Editing a minibinder against an archaeal dihydroneopterin aldolase

The target is dihydroneopterin aldolase from Archaea, possibly a single domain of the protein. Its site is a helical face flanked by strands and an N-terminal loop.

Target sequence: MEFSKGELNNREKVAFELGIKLGAIFHQFIGTPVSEKTKDSLENSIEESIKNQPYVEDVEIKIDLEEEEEYTSLSPQEIDSRVIIEVEDKRGIGRLKYTDNYPLMWIDRIKEKNNS

Starting binder, 74 residues: NNFEIIEYIFGYALLLQVIAEDNGGDPKLEKLFKKIQKMLEKFLKNSDDGEDFEEQFDKLFSKFIKEIAKIKSQ

The predicted pose of the binder on its target:
């Protein structure tokens, strides 16, 4: 099922776009080869990739590897994502962070864009 | 736009969270939202379940939208 963006208010559009971008981070980058040596590069690559998508104001990625192995596949437990989306008069912050062995995704806040 | 199915699922999950919050935090909506979150966690841990996942997600999403419609039609 799919909602038309014209039927959503700006708060709802921000929420949807936050989910889209967090889903993209998860879908495109989980399973990528990574090590302590390369994790900073991977963080930057994910940030740049997602920042190029529509509505994205900022992306912060932190990879915290559980094992000190030479190379491993990036797993959901190891990534912390923060995305900021702006649609017209609304700005929202979304998180994807794995806690207690479960992916947890949420919206921190959605507020009026930069009017103070 | 044509996002991957998993991106749409994440998008709809956060959209549903906002809709539930804006409609007074109904306990039924919160329960359904948490079920969707747990389903996403299960899918992420076990990538083999793609076909059953889509069907189950569509069922929960439709149920959630139905509950929203009831609340708005008071």
């Amino acid at each position: 099922m799919e909602f038309s963006k014209g039927e959503l208010n700006n708060r709802e559009k921000v929420a949807f776009e936050l989910g889209i971008k967090l889903g993209a981070i998860f879908h495109q980058f989980i399973g990528t080869p990574v090590s302590e040596k390369t994790k900073d590069s991977l963080e930057n690559s994910i940030e740049e990739s997602i920042k190029n998508q529509p509505y994205v104001e900022d992306v912060e990625i932190k990879i915290d590897l559980e094992e000190e192995e030479e190379y491993t596949s990036l797993s959901p437990q190891e990534i912390d994502s923060r995305v900021i989306i702006e649609v017209e008069d609304k700005r929202g912050i979304g998180r994807l962070k794995y806690t207690d062995n479960y992916p947890l995704m949420w919206i921190d806040r959605i507020k009026e864009k930069n009017n103070s | 736009n044509n996002f991957e199915i998993i991106e749409y699922i994440f998008g709809y999950a956060l959209l549903l969270q906002v809709i539930a919050e804006d409609n007074g935090g109904d306990p039924k909506l919160e329960k359904l939202f948490k079920k969707i979150q747990k389903m996403l966690e299960k899918f992420l841990k076990n990538s083999d379940d793609g076909e059953d996942f889509e069907e189950q997600f569509d069922k929960l999403f439709s149920k959630f939208i139905k509950e929203i419609a009831k609340i708005k039609s008071q």

The binder's first helix lies along target residues R11 to Q28. Its second reaches target Y102 and P103, and its third meets the N-terminal loop. Each candidate edits the template, the best design so far. All structures and binding outcomes here are predicted, and none is measured.

G11T with L14H is predicted to weaken binding sharply, leaving no reliable pose. Binder G11 sits close to target A15, F16, G19 and I20, while L14 rests against target L18, M105, W106 and I107. Threonine may crowd the helices, and histidine may be too polar for that hydrophobic patch.

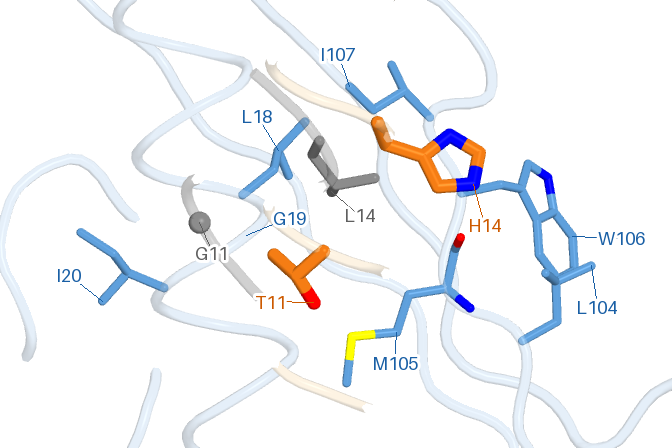
L14H and G11T near target L18, G19, I20 and M105 to I107, with old side chains gray, new ones orange and target residues blue. Dashes in these pictures mark polar contacts in a single prediction; the discussion ignores those that don't recur across predictions.

F10Q with S62I ranks lower. Binder F10 covers target G19, L22, G23, F26 and M105, and glutamine gives up L22 and F26. Position 62 has no lasting target contact either way, so the missing ring is the likelier cause.

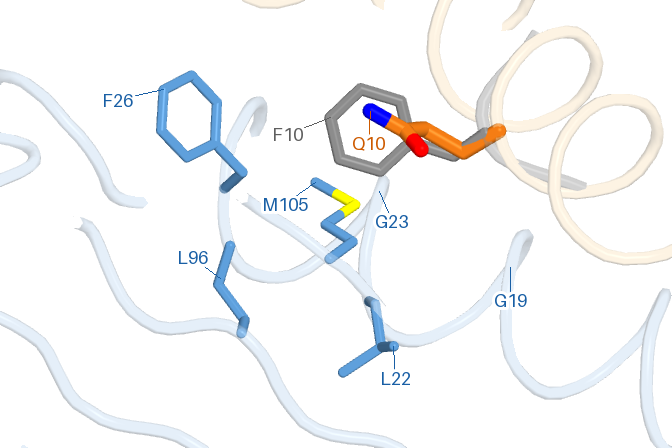
F10Q with target G19, L22, G23, F26, L96 and M105.

Q37R with F61R is superior by the score and becomes the template. Position 37, in the second helix, only grazes target M105 before and after, and R61 loses phenylalanine's packing against target M1 and F3. These contacts do not explain the gain, though binder E41 and L44 acquire hydrogen bonds to target Y102 and Y98, respectively.

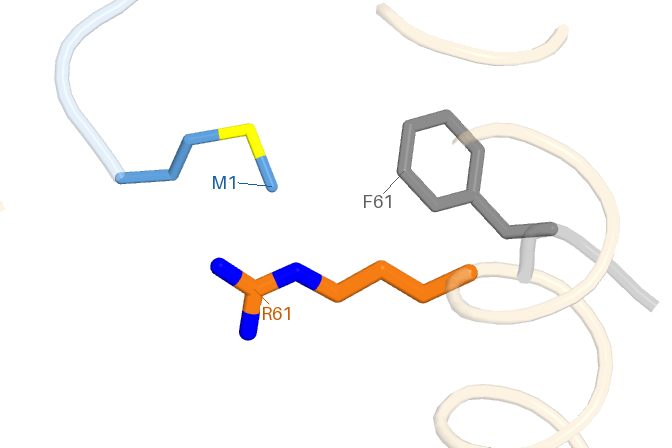
F61R beside target M1, with the old binder overlaid on the new pose.

With F3Y and I19L, predicted binding is stronger, and both edits carry forward. Binder F3, in the opening loop, has no stable contact, whereas tyrosine lies against target F16 and I20 and hydrogen-bonds to target E17. Position 19 keeps touching target E12, and binder R61 gains a salt bridge to target E2. The tyrosine plausibly helps, but is not tested alone.

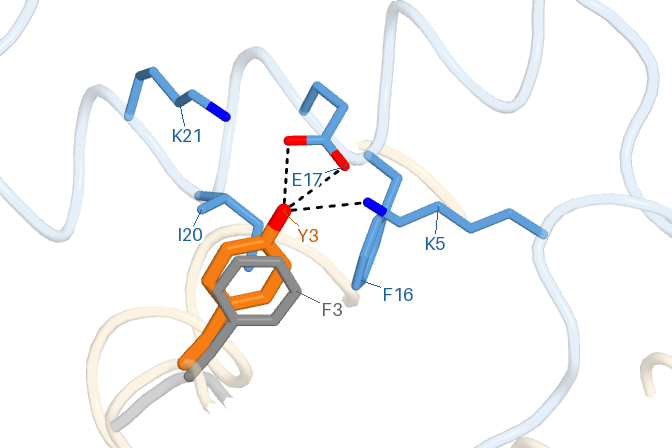
F3Y with target K5, F16, E17, I20 and K21.

V18W with L44E is expected to reduce affinity greatly. Tryptophan extends valine's contacts with target R11 and A15 to E12, I107 and I110. Glutamate, however, abandons leucine's place against target F26 and P103. A charge probably suits that nonpolar surface poorly, although the bulky tryptophan could also be responsible.

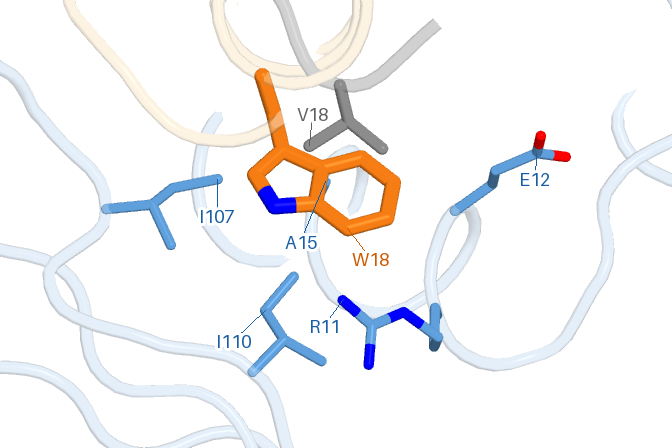
V18W with target R11, E12, A15, I107 and I110.

Y8E with D22R is inferior by the score. Binder Y8 leans on target E2 and F16, and glutamate retains little of that packing. At the far end of the first helix, R22 trades aspartate's salt bridge with target R11 for one with target E12. Removing the like-charge pairing with E12 evidently does not offset what is lost.

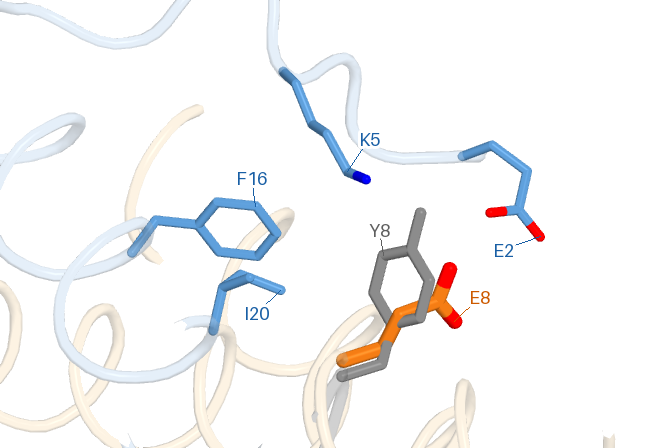
Y8E with target E2, K5, F16 and I20.

N1S with R37P is predicted to weaken binding. The binder's first residue loses only a glancing contact with target K5. In this template R37 hydrogen-bonds to target Y102, while proline merely rests against it. Proline also lacks a backbone NH and may unsettle the second helix.

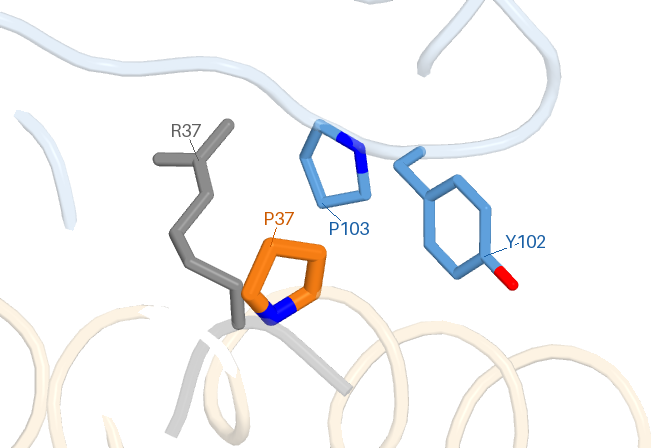
R37P near target Y102 and P103, with the old binder overlaid on the new pose.

E7H with L44I ranks about level, and the template stays. Histidine keeps glutamate's contacts with target G23 and A24, but loses I20 and the hydrogen bond to Q28. Isoleucine preserves packing against target F26 and P103 and adds Y98. Both edits may be tolerated, or their effects may cancel.

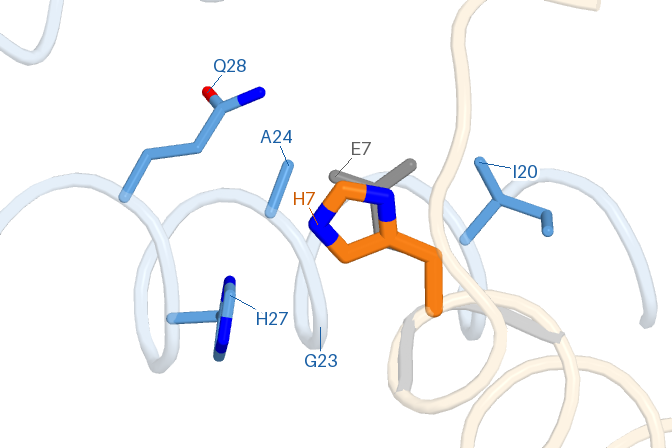
E7H with target I20, G23, A24, H27 and Q28.

For L19D with F43L, predicted binding is much weaker. Binder L19 lies against target E12, but aspartate makes no lasting contact, perhaps because the two acids repel. Position 43 loses its faint touch on target F26, and shrinking it might also disturb the binder's own packing.

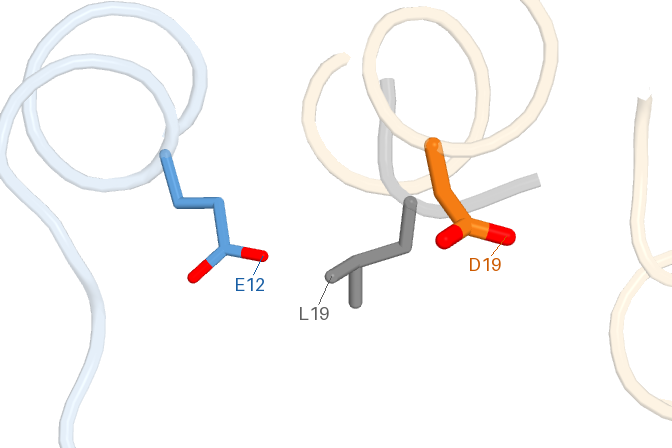
L19D beside target E12.

I6F with L15N ranks far lower, and no dependable pose emerges. In the template, binder I6 meets target H27, and L15 nestles among target L8, E12 and F16. Asparagine would put a polar amide in that largely hydrophobic spot and is less suited to a helix. A clash from the new phenylalanine is also possible.

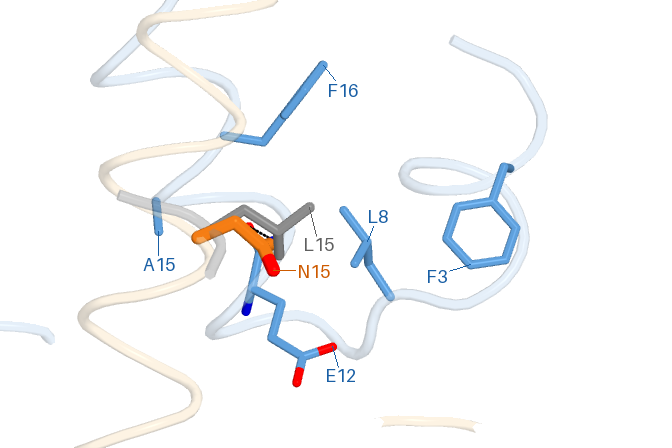
L15N with target F3, L8, E12, A15 and F16.

F10K with I65V is far inferior by the score. Lysine keeps target G19, G23 and M105 but loses the ring's contacts with L22, F26 and L96. In the third helix, valine holds target F3 but drops E2. The lysine result echoes glutamine, suggesting that position 10 needs a broad nonpolar side chain.

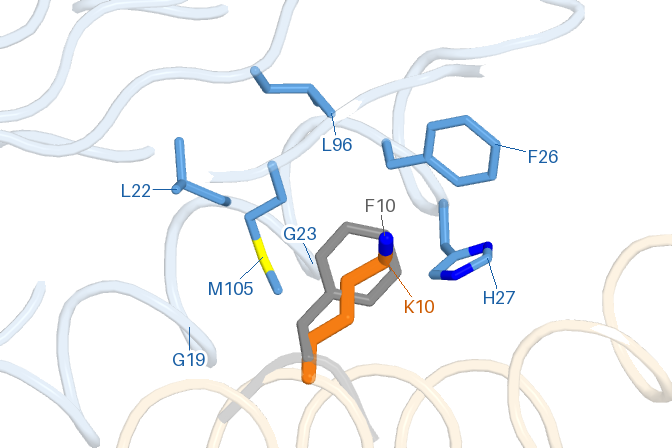
F10K with target G19, L22, G23, F26, H27, L96 and M105.

E7W with G11L is predicted to weaken binding substantially. Tryptophan loses the hydrogen bond to target Q28, but forms one to the backbone of G23 and lies against H27. Leucine presses on target F16 where glycine takes almost no room. Since both candidates that enlarge G11 fare so poorly, crowding between the helices is a reasonable inference.

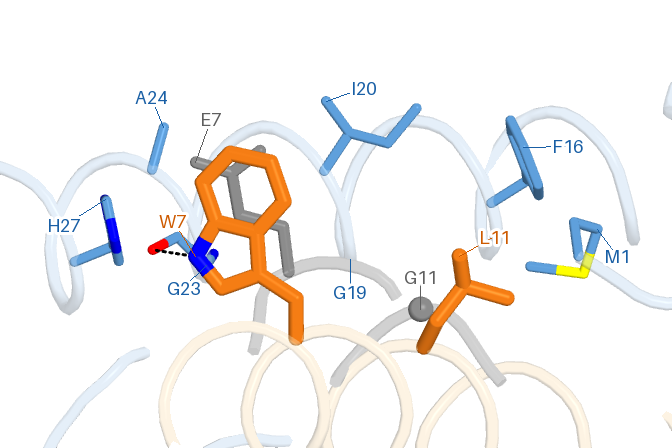
E7W and G11L with target F16, G19, I20, G23, A24 and H27.

A13I with K45H is expected to enhance affinity, and the pair enters the template. Alanine scarcely reaches target M105, while isoleucine packs against it, extending the hydrophobic face beside binder F10 and L14. Position 45 has no persistent contact before or after, making I13 the likelier contributor. Binder I6 also gains target F26.

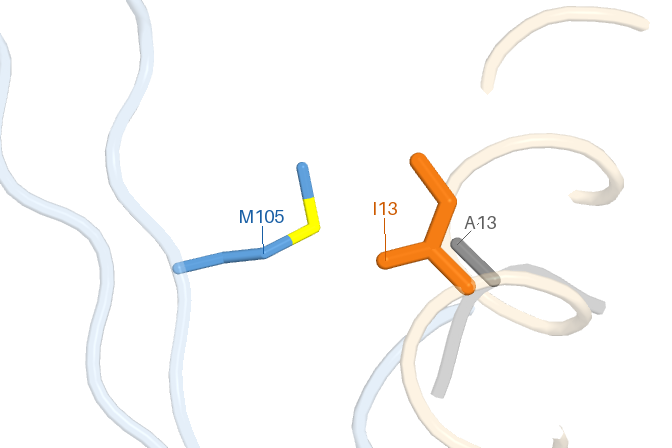
A13I beside target M105.

E7P with I65V ranks lower. In this template, binder E7 hydrogen-bonds to target H27 and Q28. Proline loses both bonds, keeps contact with target I20, G23 and A24, and may distort the first helix. V65 again loses target E2, so it may share the cost.

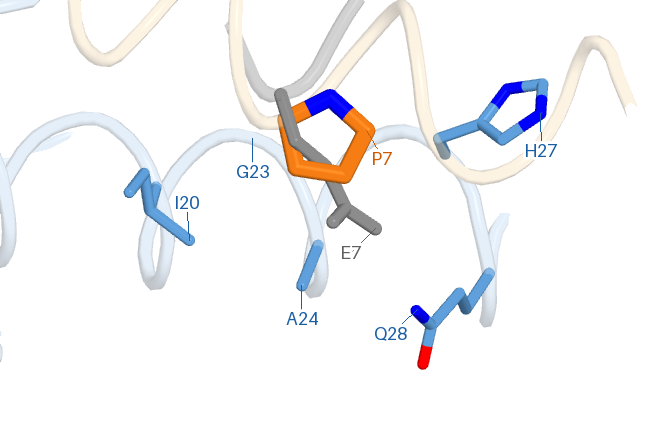
E7P with target I20, G23, A24, H27 and Q28.

E41K with F64V leaves predicted binding essentially unchanged and is not kept. Lysine lies against target Y102, which glutamate only skims in this template, and position 64 has no regular target contact with either residue. The added contact brings no evident net benefit.

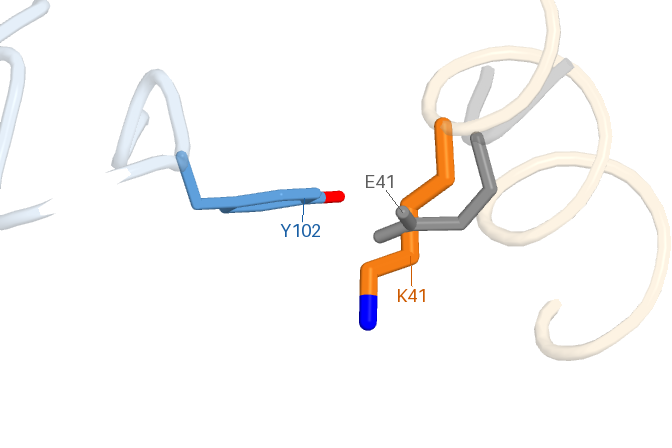
E41K beside target Y102.

With L19A and L40W, predicted binding is weaker. Alanine loses leucine's contact with target E12 and touches target F3 instead. Tryptophan reaches target M105 from the second helix, where leucine only brushes Y102. Binder E7 meanwhile loses target I20 and G23, hinting at a shift that either edit could cause.

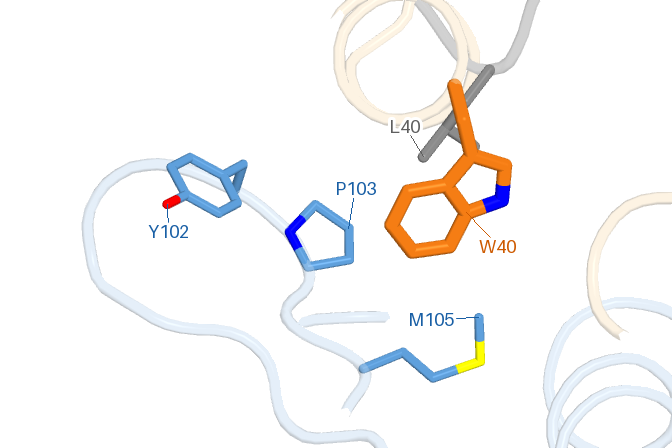
L40W with target Y102, P103 and M105.

Y8L with R61H ranks about the same, so the template is retained. Leucine only grazes target F16 and I20, where tyrosine packs against both and against E2. Histidine loses arginine's salt bridge to target E2. The contacts do not explain the steady outcome, but it suggests that neither Y8 nor that bridge is essential.

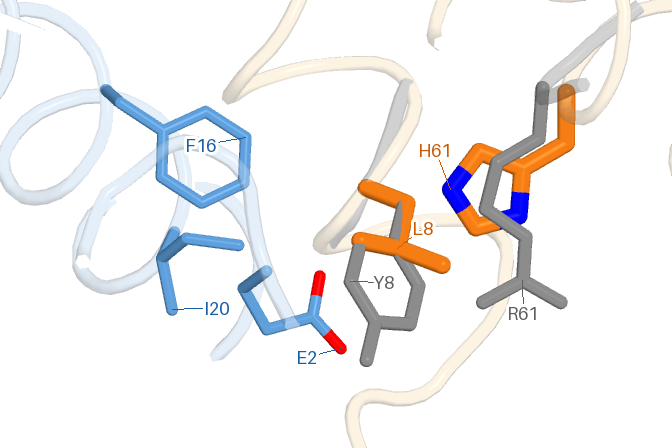
Y8L and R61H with target E2, F16 and I20.

The best design carries F3Y, A13I, I19L, Q37R, K45H and F61R. It ranks far higher than the start, and its interface is predicted with confidence.

Final binder: NNYEIIEYIFGYILLLQVLAEDNGGDPKLEKLFKKIRKMLEKFLHNSDDGEDFEEQFDKLRSKFIKEIAKIKSQ

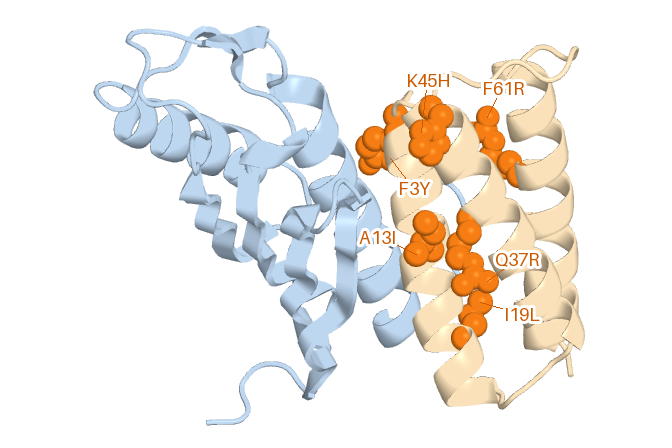
The whole final complex, with the target pale blue, the binder pale orange and side chains that differ from the start as orange spheres.

For this target, the predictions favor a hydrophobic first helix that fits closely, though paired edits make each assignment an inference. Binder F10 supplies a ring over target G19, L22, G23 and F26, with I13 and L14 against target M105 and L15 against target L8 and F16. Glycine at binder position 11 leaves room for the helices to meet. Position 19 does well with leucine, and position 44 takes leucine or isoleucine against target F26 and P103.

Polar contacts edge this patch, with binder E21 and D22 pairing with target R11, and binder E7 with target H27 and Q28. Positions 8, 41 and 61 appear more forgiving. The predictions disfavor polar or charged replacements at binder positions 10, 14, 15 and 44, an acid at 19 beside target E12, larger side chains at 11, and proline at 7 or 37.